# Substitutions in a helical minibinder against a MIP18 family-like domain

The chemical problem at this site on the MIP18 family-like domain-containing protein is how to cover an irregular hydrophobic surface that has polar groups mixed into it. Aromatic rings, prolines and aliphatic side chains project from loops and short helices, with charged residues close by. A binder, here a helical protein of 92 residues, has to bury the greasy parts while leaving the polar groups either paired or open to water.

The target sequence, which may be one domain of the full protein, is: MSQLTEDVIREALKDVIDPELGYNIVDLGLIYGIDIKDDGVIDLVMTMTTPGCPATNYIKEGTYERLMALDGVKEANVNVVWSPPWDPSMMLDDAKRYFGFV

The starting binder is: SEEMLRQVLMALIIVRGSPESERDLREVLREYGIDAERFIRLLRRILRESEREGITLREAARRALEEARAEGSFTDRDFRRAFREYMRRRRQ

Predicted complex (target, then binder):
Amino acid sequence: MSQLTEDVIREALKDVIDPELGYNIVDLGLIYGIDIKDDGVIDLVMTMTTPGCPATNYIKEGTYERLMALDGVKEANVNVVWSPPWDPSMMLDDAKRYFGFV
Amino acid sequence: SEEMLRQVLMALIIVRGSPESERDLREVLREYGIDAERFIRLLRRILRESEREGITLREAARRALEEARAEGSFTDRDFRRAFREYMRRRRQ
Repeated sequence: MSQLTEDVIREALKDVIDPELGYNIVDLGLIYGIDIKDDGVIDLVMTMTTPGCPATNYIKEGTYERLMALDGVKEANVNVVWSPPWDPSMMLDDAKRYFGFV
Repeated sequence: SEEMLRQVLMALIIVRGSPESERDLREVLREYGIDAERFIRLLRRILRESEREGITLREAARRALEEARAEGSFTDRDFRRAFREYMRRRRQ
């Protein structure tokens, strides 16, 4: 029941919305990596759509809170990185359709 | 329209992201017969208004598109074509 997997984490993080675009951070392609360690520790590497985005802290904190709400999570380390820089081509198909690229 | 709004929002993110992205978008707009300078000025006005008035990019964009539609400045069809080509060129 409480199996912590990358799929479970990605599905949960769809609750986190980029307030500028009004779309979830997973389908926007903002999650670069998920490392699930023993003892309920999650290391997450993510980015934002632009450097210096005013919503950076809001999204980072929302991501942290959503991870900590998952059963079996004892600690979440959310690391925001800027390399490689995000590009719209990183969006998943649902987001690309939503923004009119396909 | 909501589709045009979504496309403008993504264009704003692209333009804000780097001068190179803006240059590439401008080039594609020109190839499709779109007044690139006028479109880029629209995007920059939206960014300034959002920052100055503390409103979301979505709300600033909605206001600007309503004004532009009333003036007959742009069409949805032209932007869709240009956007698809721009994204095709960035496929790595």

All structures and effects described here are computed, and none has been checked by experiment.

The starting binder meets the target mainly through helices 1 and 5. On helix 1, M10 lies among target L21, P88, M91, F99 and F101, flanked by the binder's R6, I13 and I14, while R16 forms a salt bridge with target E20 and a hydrogen bond with target T50. On helix 5, F83 and M87 cover target F101, and R90 pairs with target D87. L57, from helix 4, rests against target E20. Each mutant is made from the running best and compared with it.

1. F83M replaces a helix 5 phenylalanine that lies against target F101. The substitution is predicted to strengthen binding, and the mutant becomes the running best. Methionine keeps the F101 contact, and the additions appear on binder helix 1: E3 reaches target G100, while R6 and Q7 hydrogen-bond to the backbone of target Y98 and G100, respectively. A flexible side chain beside F101 may let this stretch of the target settle more closely against helix 1.

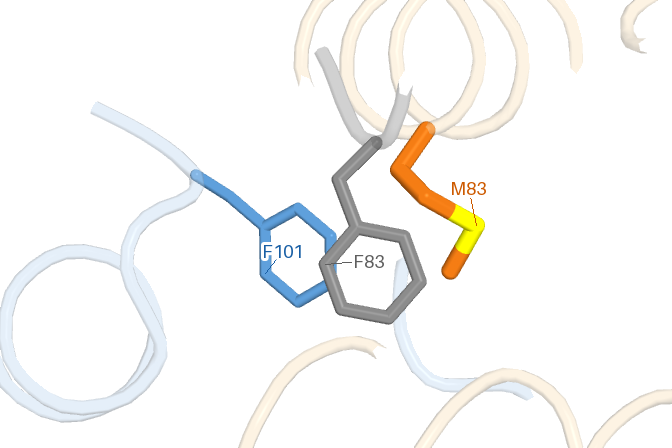
F83M beside target F101, with the old side chain in gray, the new one in orange and the target in blue. Each close-up shows one of several predicted models, with close polar atoms joined by dashes; a bond that most other predictions lack is treated as absent in the text.

2. Q7V changes the helix 1 glutamine that hydrogen-bonds to the backbone of target G100 and leans on target F101. The modelled interface deteriorates sharply, so Q7 stays. Valine only grazes target F99, and on helix 5 the binder's Y86 loses its packing against target D87. The likely reason is that a short, nonpolar side chain can neither span the distance to the target backbone nor donate a hydrogen bond to it.

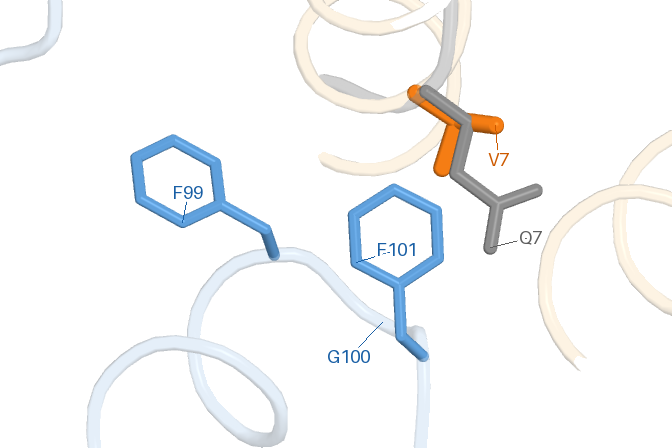
Q7V, with target F99, G100 and F101.

3. E3D shortens an acidic side chain near the start of helix 1, where it touches target G100. Predicted binding is essentially unchanged, and the running best keeps E3. Aspartate just brushes target F99 and G100, while binder R90 adds packing against target D87. Close contact from position 3 seems to be worth little.

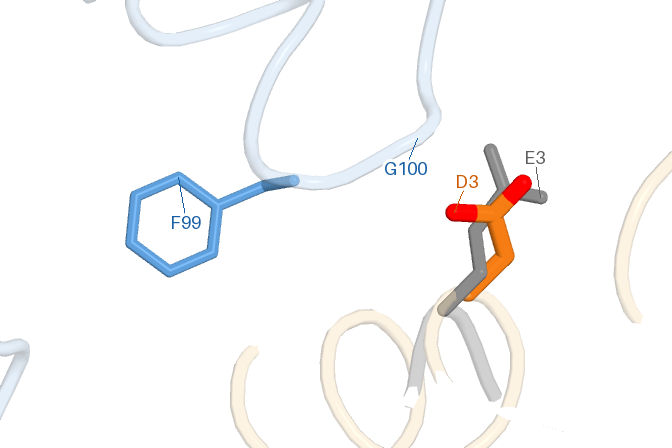
E3D, with target F99 and G100.

4. I14V removes one carbon from a helix 1 isoleucine that sits on target P88. This is computed to be unfavorable and is not carried forward. Valine still touches P88, so the contacts alone do not explain the loss. The smaller side chain may simply cover the proline ring less completely.

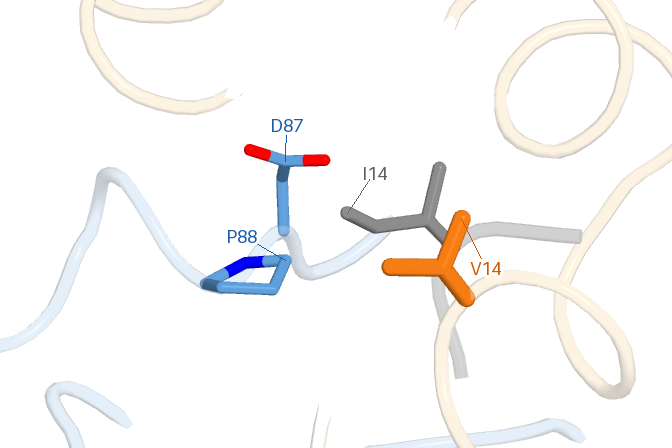
I14V near target D87 and P88.

5. Q7W puts an indole in place of the glutamine that bonds to the backbone of target G100 and touches F101. It is predicted to weaken binding greatly, and the running best stands. Tryptophan lies against both target residues but makes no backbone hydrogen bond. Binder E3 also loses target G100, and binder M83 loses target F101. Since a small and a large replacement both do badly, glutamine's advantage probably lies in a slender side chain ending in a well-placed amide.

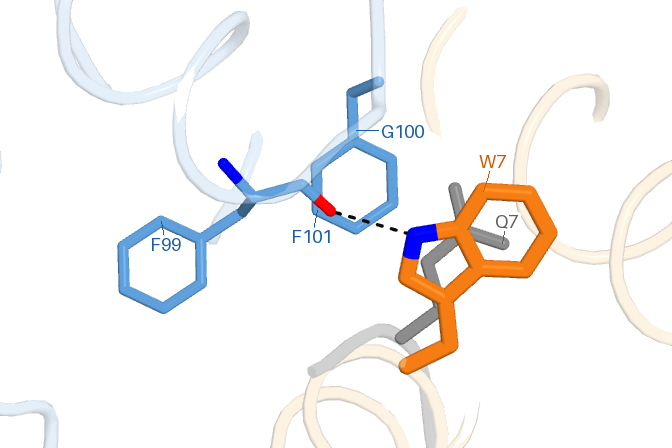
Q7W alongside target F99, G100 and F101.

6. E3S/Y86K alters both main helices. Binder E3 touches target G100, and binder Y86, on helix 5, rests against target D87 and hydrogen-bonds to it. The pair is computed to be strongly unfavorable, and neither substitution is kept. Neither new side chain holds a consistent contact with the target, and the losses spread: binder M10, I14 and M87 give up target L21, P88 and S89, respectively. The tolerance for E3D makes loss of the tyrosine the likelier cause, although the two changes are not separated. Lysine forms no stable pair with D87, despite their opposite charges.

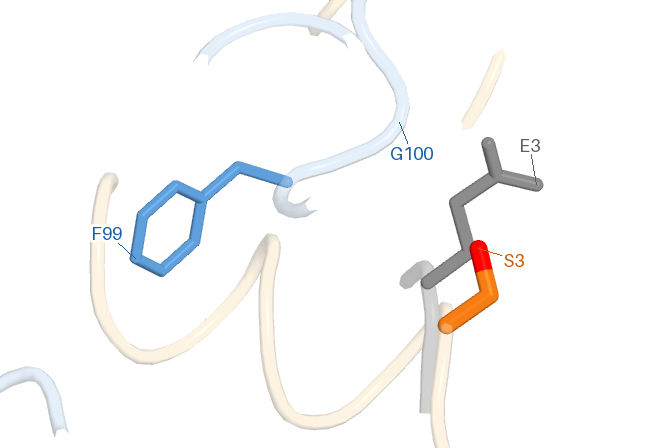
E3S, with target F99 and G100.

7. R6P/R84G replaces two binder arginines. R6, on helix 1, lies along target Y98 and F99 and hydrogen-bonds to both the backbone and the side chain of Y98. R84, on helix 5, bonds to the backbone of target G100 and touches F101. The modelled interface deteriorates severely, and both arginines are retained. Proline still meets Y98 and F99 but forms no hydrogen bond, and glycine hardly reaches F101. Binder Q7 trades its hold on target G100 and F101 for contact with F99, and binder E3 loses G100. Proline and glycine are also poor helix formers, which may add to the cost.

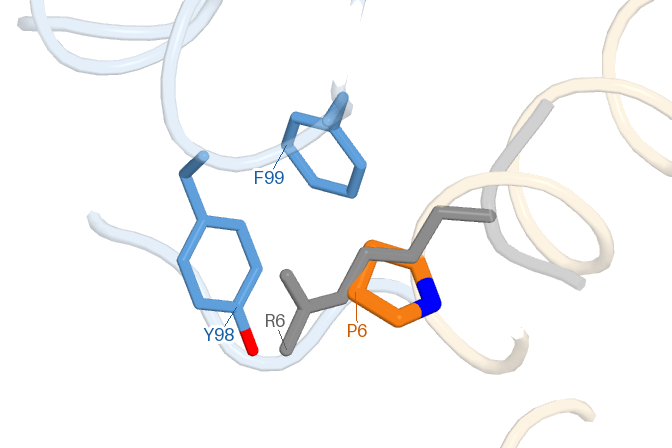
R6P from the double mutant, with target Y98 and F99.

8. R6P alone removes the same helix 1 arginine from target Y98 and F99, leaving binder R84 in place. It is predicted to weaken binding and is set aside. Proline again touches both rings without hydrogen bonding. Binder Q7 now rests against target F99 and G100 but loses its backbone bond and F101, binder E3 leaves G100, and binder R90 gains packing on target D87. The missing hydrogen bonds are a plausible cause, perhaps with some distortion of the helix. The penalty is milder than in the double mutant, which suggests that R84G does additional harm there.

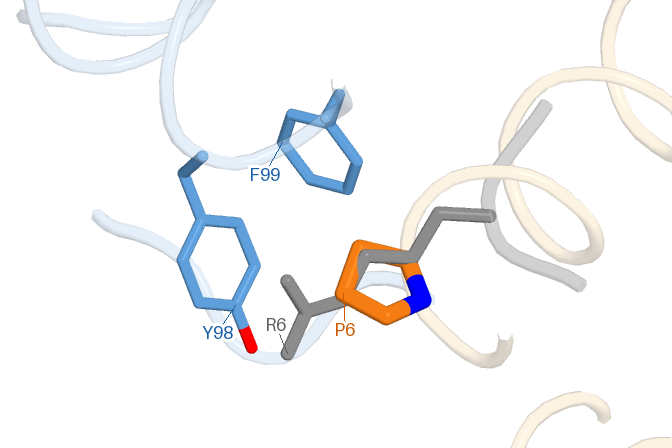
R6P as a single substitution, with target Y98 and F99.

9. M10W enlarges the helix 1 residue enclosed by target L21, W86, P88, M91, F99 and F101. The result is computed to be highly unfavorable, so M10 remains. The mutant cannot be placed reliably on the target, and there are no new contacts to interpret. Presumably a pocket that accommodates a thin, flexible thioether has no room for a rigid double ring.

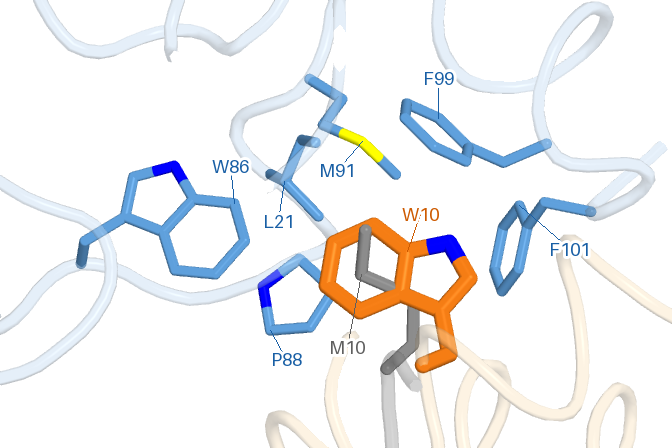
M10W among target L21, W86, P88, M91, F99 and F101.

10. R91E reverses a charge near the end of helix 5, where the arginine sits close to the positively charged target K96. The modelled interface improves, and this mutant takes over as the running best. Glutamate forms a salt bridge with K96. Binder R90 also gains packing against target D87, while binder Q7 loses contact with target F101. The gain most likely comes from removing a repulsion and creating an attraction in the same place.

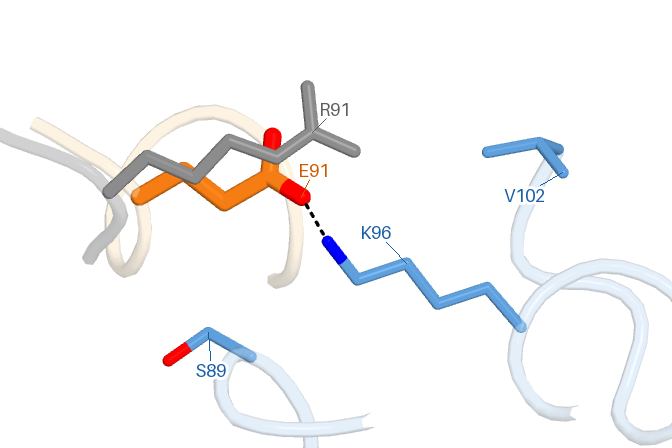
R91E near target S89, K96 and V102.

11. I14W introduces a large aromatic group where the helix 1 isoleucine meets target P88. Binding is predicted to weaken drastically, and I14 is kept. No trustworthy bound arrangement emerges, so a steric clash is only an inference. Taken with I14V, the result suggests a narrow range of acceptable sizes, with valine too small and tryptophan too large.

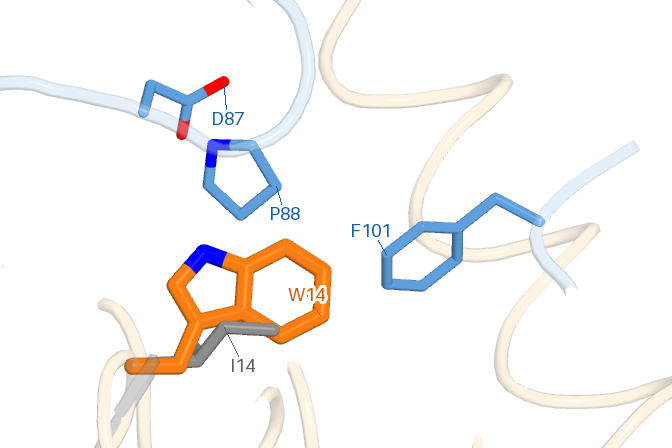
I14W, with target D87, P88 and F101.

12. R6K exchanges one long basic side chain for another on helix 1, where arginine lies against target Y98 and F99 and bonds to the Y98 backbone. The change is computed to be about neutral, and the running best retains R6. Lysine reproduces those contacts, and binder Q7 regains target F101. Set beside R6P, this suggests that the position needs a helix-compatible residue with reach and a hydrogen-bond donor, and that the guanidinium group itself is dispensable.

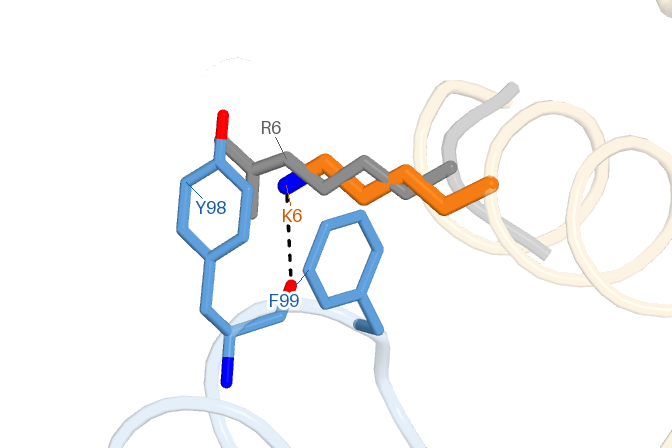
R6K beside target Y98 and F99.

13. I13T places a smaller, polar side chain where the helix 1 isoleucine touches target L21 and W86. The modelled interface deteriorates, and the substitution is dropped. Threonine keeps L21 but loses W86. Binder L9 also comes away from target L21, and binder E3 from target G100. A hydroxyl is costly to bury without a partner, so polarity and the lost tryptophan contact may both contribute.

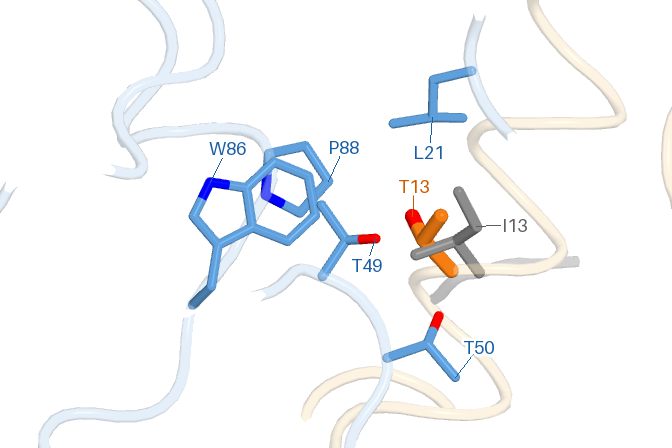
I13T among target L21, T49, T50, W86 and P88.

14. M83F restores the starting phenylalanine on helix 5, now with E91 present, in place of the methionine that touches target F101. This is predicted to weaken binding by a wide margin, and M83 stays. Phenylalanine still contacts F101, but binder E3 loses target G100, binder L9 loses target L21, and binder Y86 loses its hydrogen bond to target D87. As in the first mutant, the differences lie away from the substituted residue, which suggests that position 83 influences how the whole binder sits.

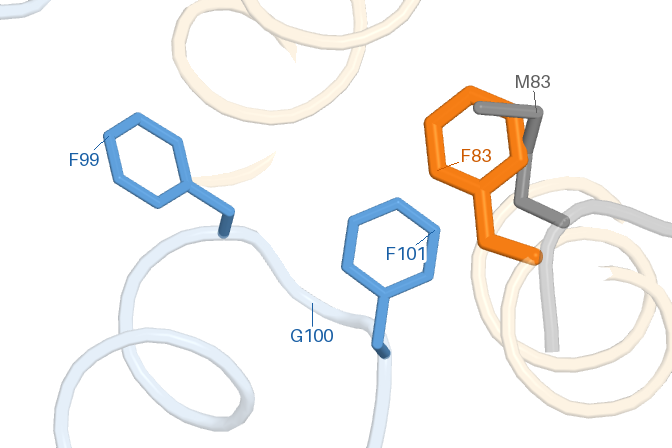
M83F, with target F99, G100 and F101.

15. I13V/S18P trims the helix 1 isoleucine that touches target L21 and W86, and replaces a serine in the following loop that has no persistent target contact. Together they are computed to be favorable, and both enter the running best. Valine keeps W86 but not L21, and the new proline rests on target P85. Binder S21 gains a hydrogen bond to target D87, while binder E3 and R90 lose packing against target G100 and D87. Proline may stiffen the loop as well as add nonpolar contact, but neither substitution is tested alone, so the credit belongs to the pair.

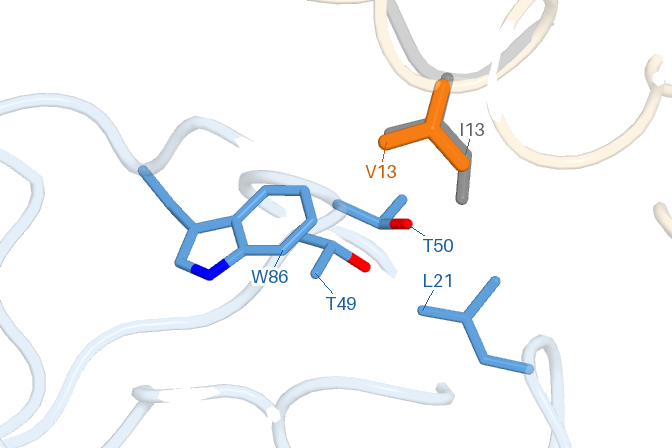
I13V, with target L21, T49, T50 and W86.

16. M83W puts tryptophan in place of the helix 5 methionine lying against target F101. The modelled interface holds about level, and the running best keeps M83. Tryptophan covers target G100 and F101 and hydrogen-bonds to the backbone of target F99, while binder V13 picks up target L21 and T49. In exchange, binder Q7 loses its hydrogen bond and packing at G100, and binder L9 loses L21. Gains and losses appear to cancel. Bulk or aromaticity alone therefore cannot explain phenylalanine's poor showing, and the indole may compensate through a hydrogen bond that a phenyl ring cannot donate.

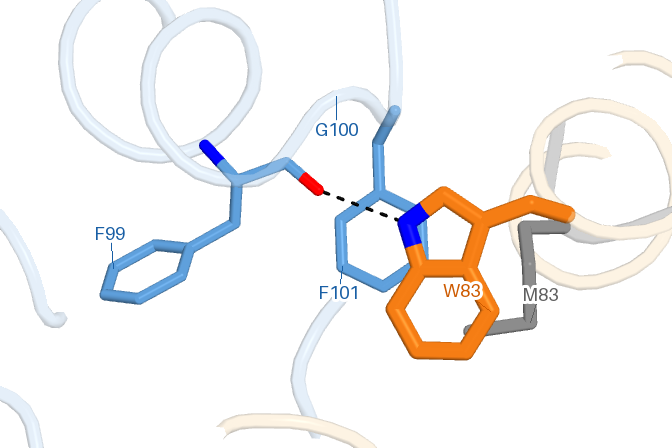
M83W alongside target F99, G100 and F101.

The best design of the series is mutant 15, which carries I13V/S18P/F83M/R91E and is predicted to bind much more strongly than the start, with a confidently modelled interface. Its sequence is: SEEMLRQVLMALVIVRGPPESERDLREVLREYGIDAERFIRLLRRILRESEREGITLREAARRALEEARAEGSFTDRDFRRAMREYMRRREQ

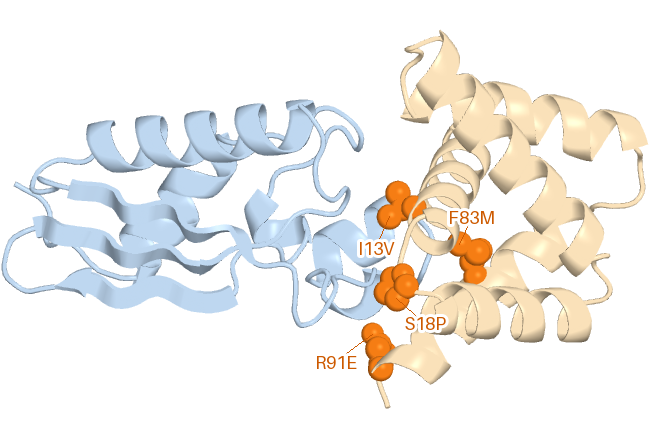
The whole final complex, with the target in pale blue, the binder in pale orange and the side chains that differ from the start as orange spheres.

At the hydrophobic center of this target, the predictions favor closely fitted nonpolar side chains: methionine at binder position 10 among target L21, P88, F99 and F101, and isoleucine at 14 over target P88. Position 13 does better with an aliphatic residue against target W86 than with threonine, and valine there is favored in combination with proline at 18, which reaches target P85. At position 83, beside target F101, methionine and tryptophan do about equally well.

Around that center, the predictions favor polar side chains long enough to reach specific partners. Arginine or lysine at binder position 6 and glutamine at 7 bond to the target backbone at Y98 and G100, and glutamate at 91 complements target K96. Binder R84, by target F101, and Y86, by target D87, appear worth keeping, though that evidence comes from double mutants. Binder R16 and R90 pair with target E20 and D87, and binder M87 lies against target P88 and F101, but these positions are not varied. The predictions disfavor tryptophan at 7, 10 or 14, valine at 7 or 14, proline at 6, phenylalanine at 83, and a positive charge facing target K96.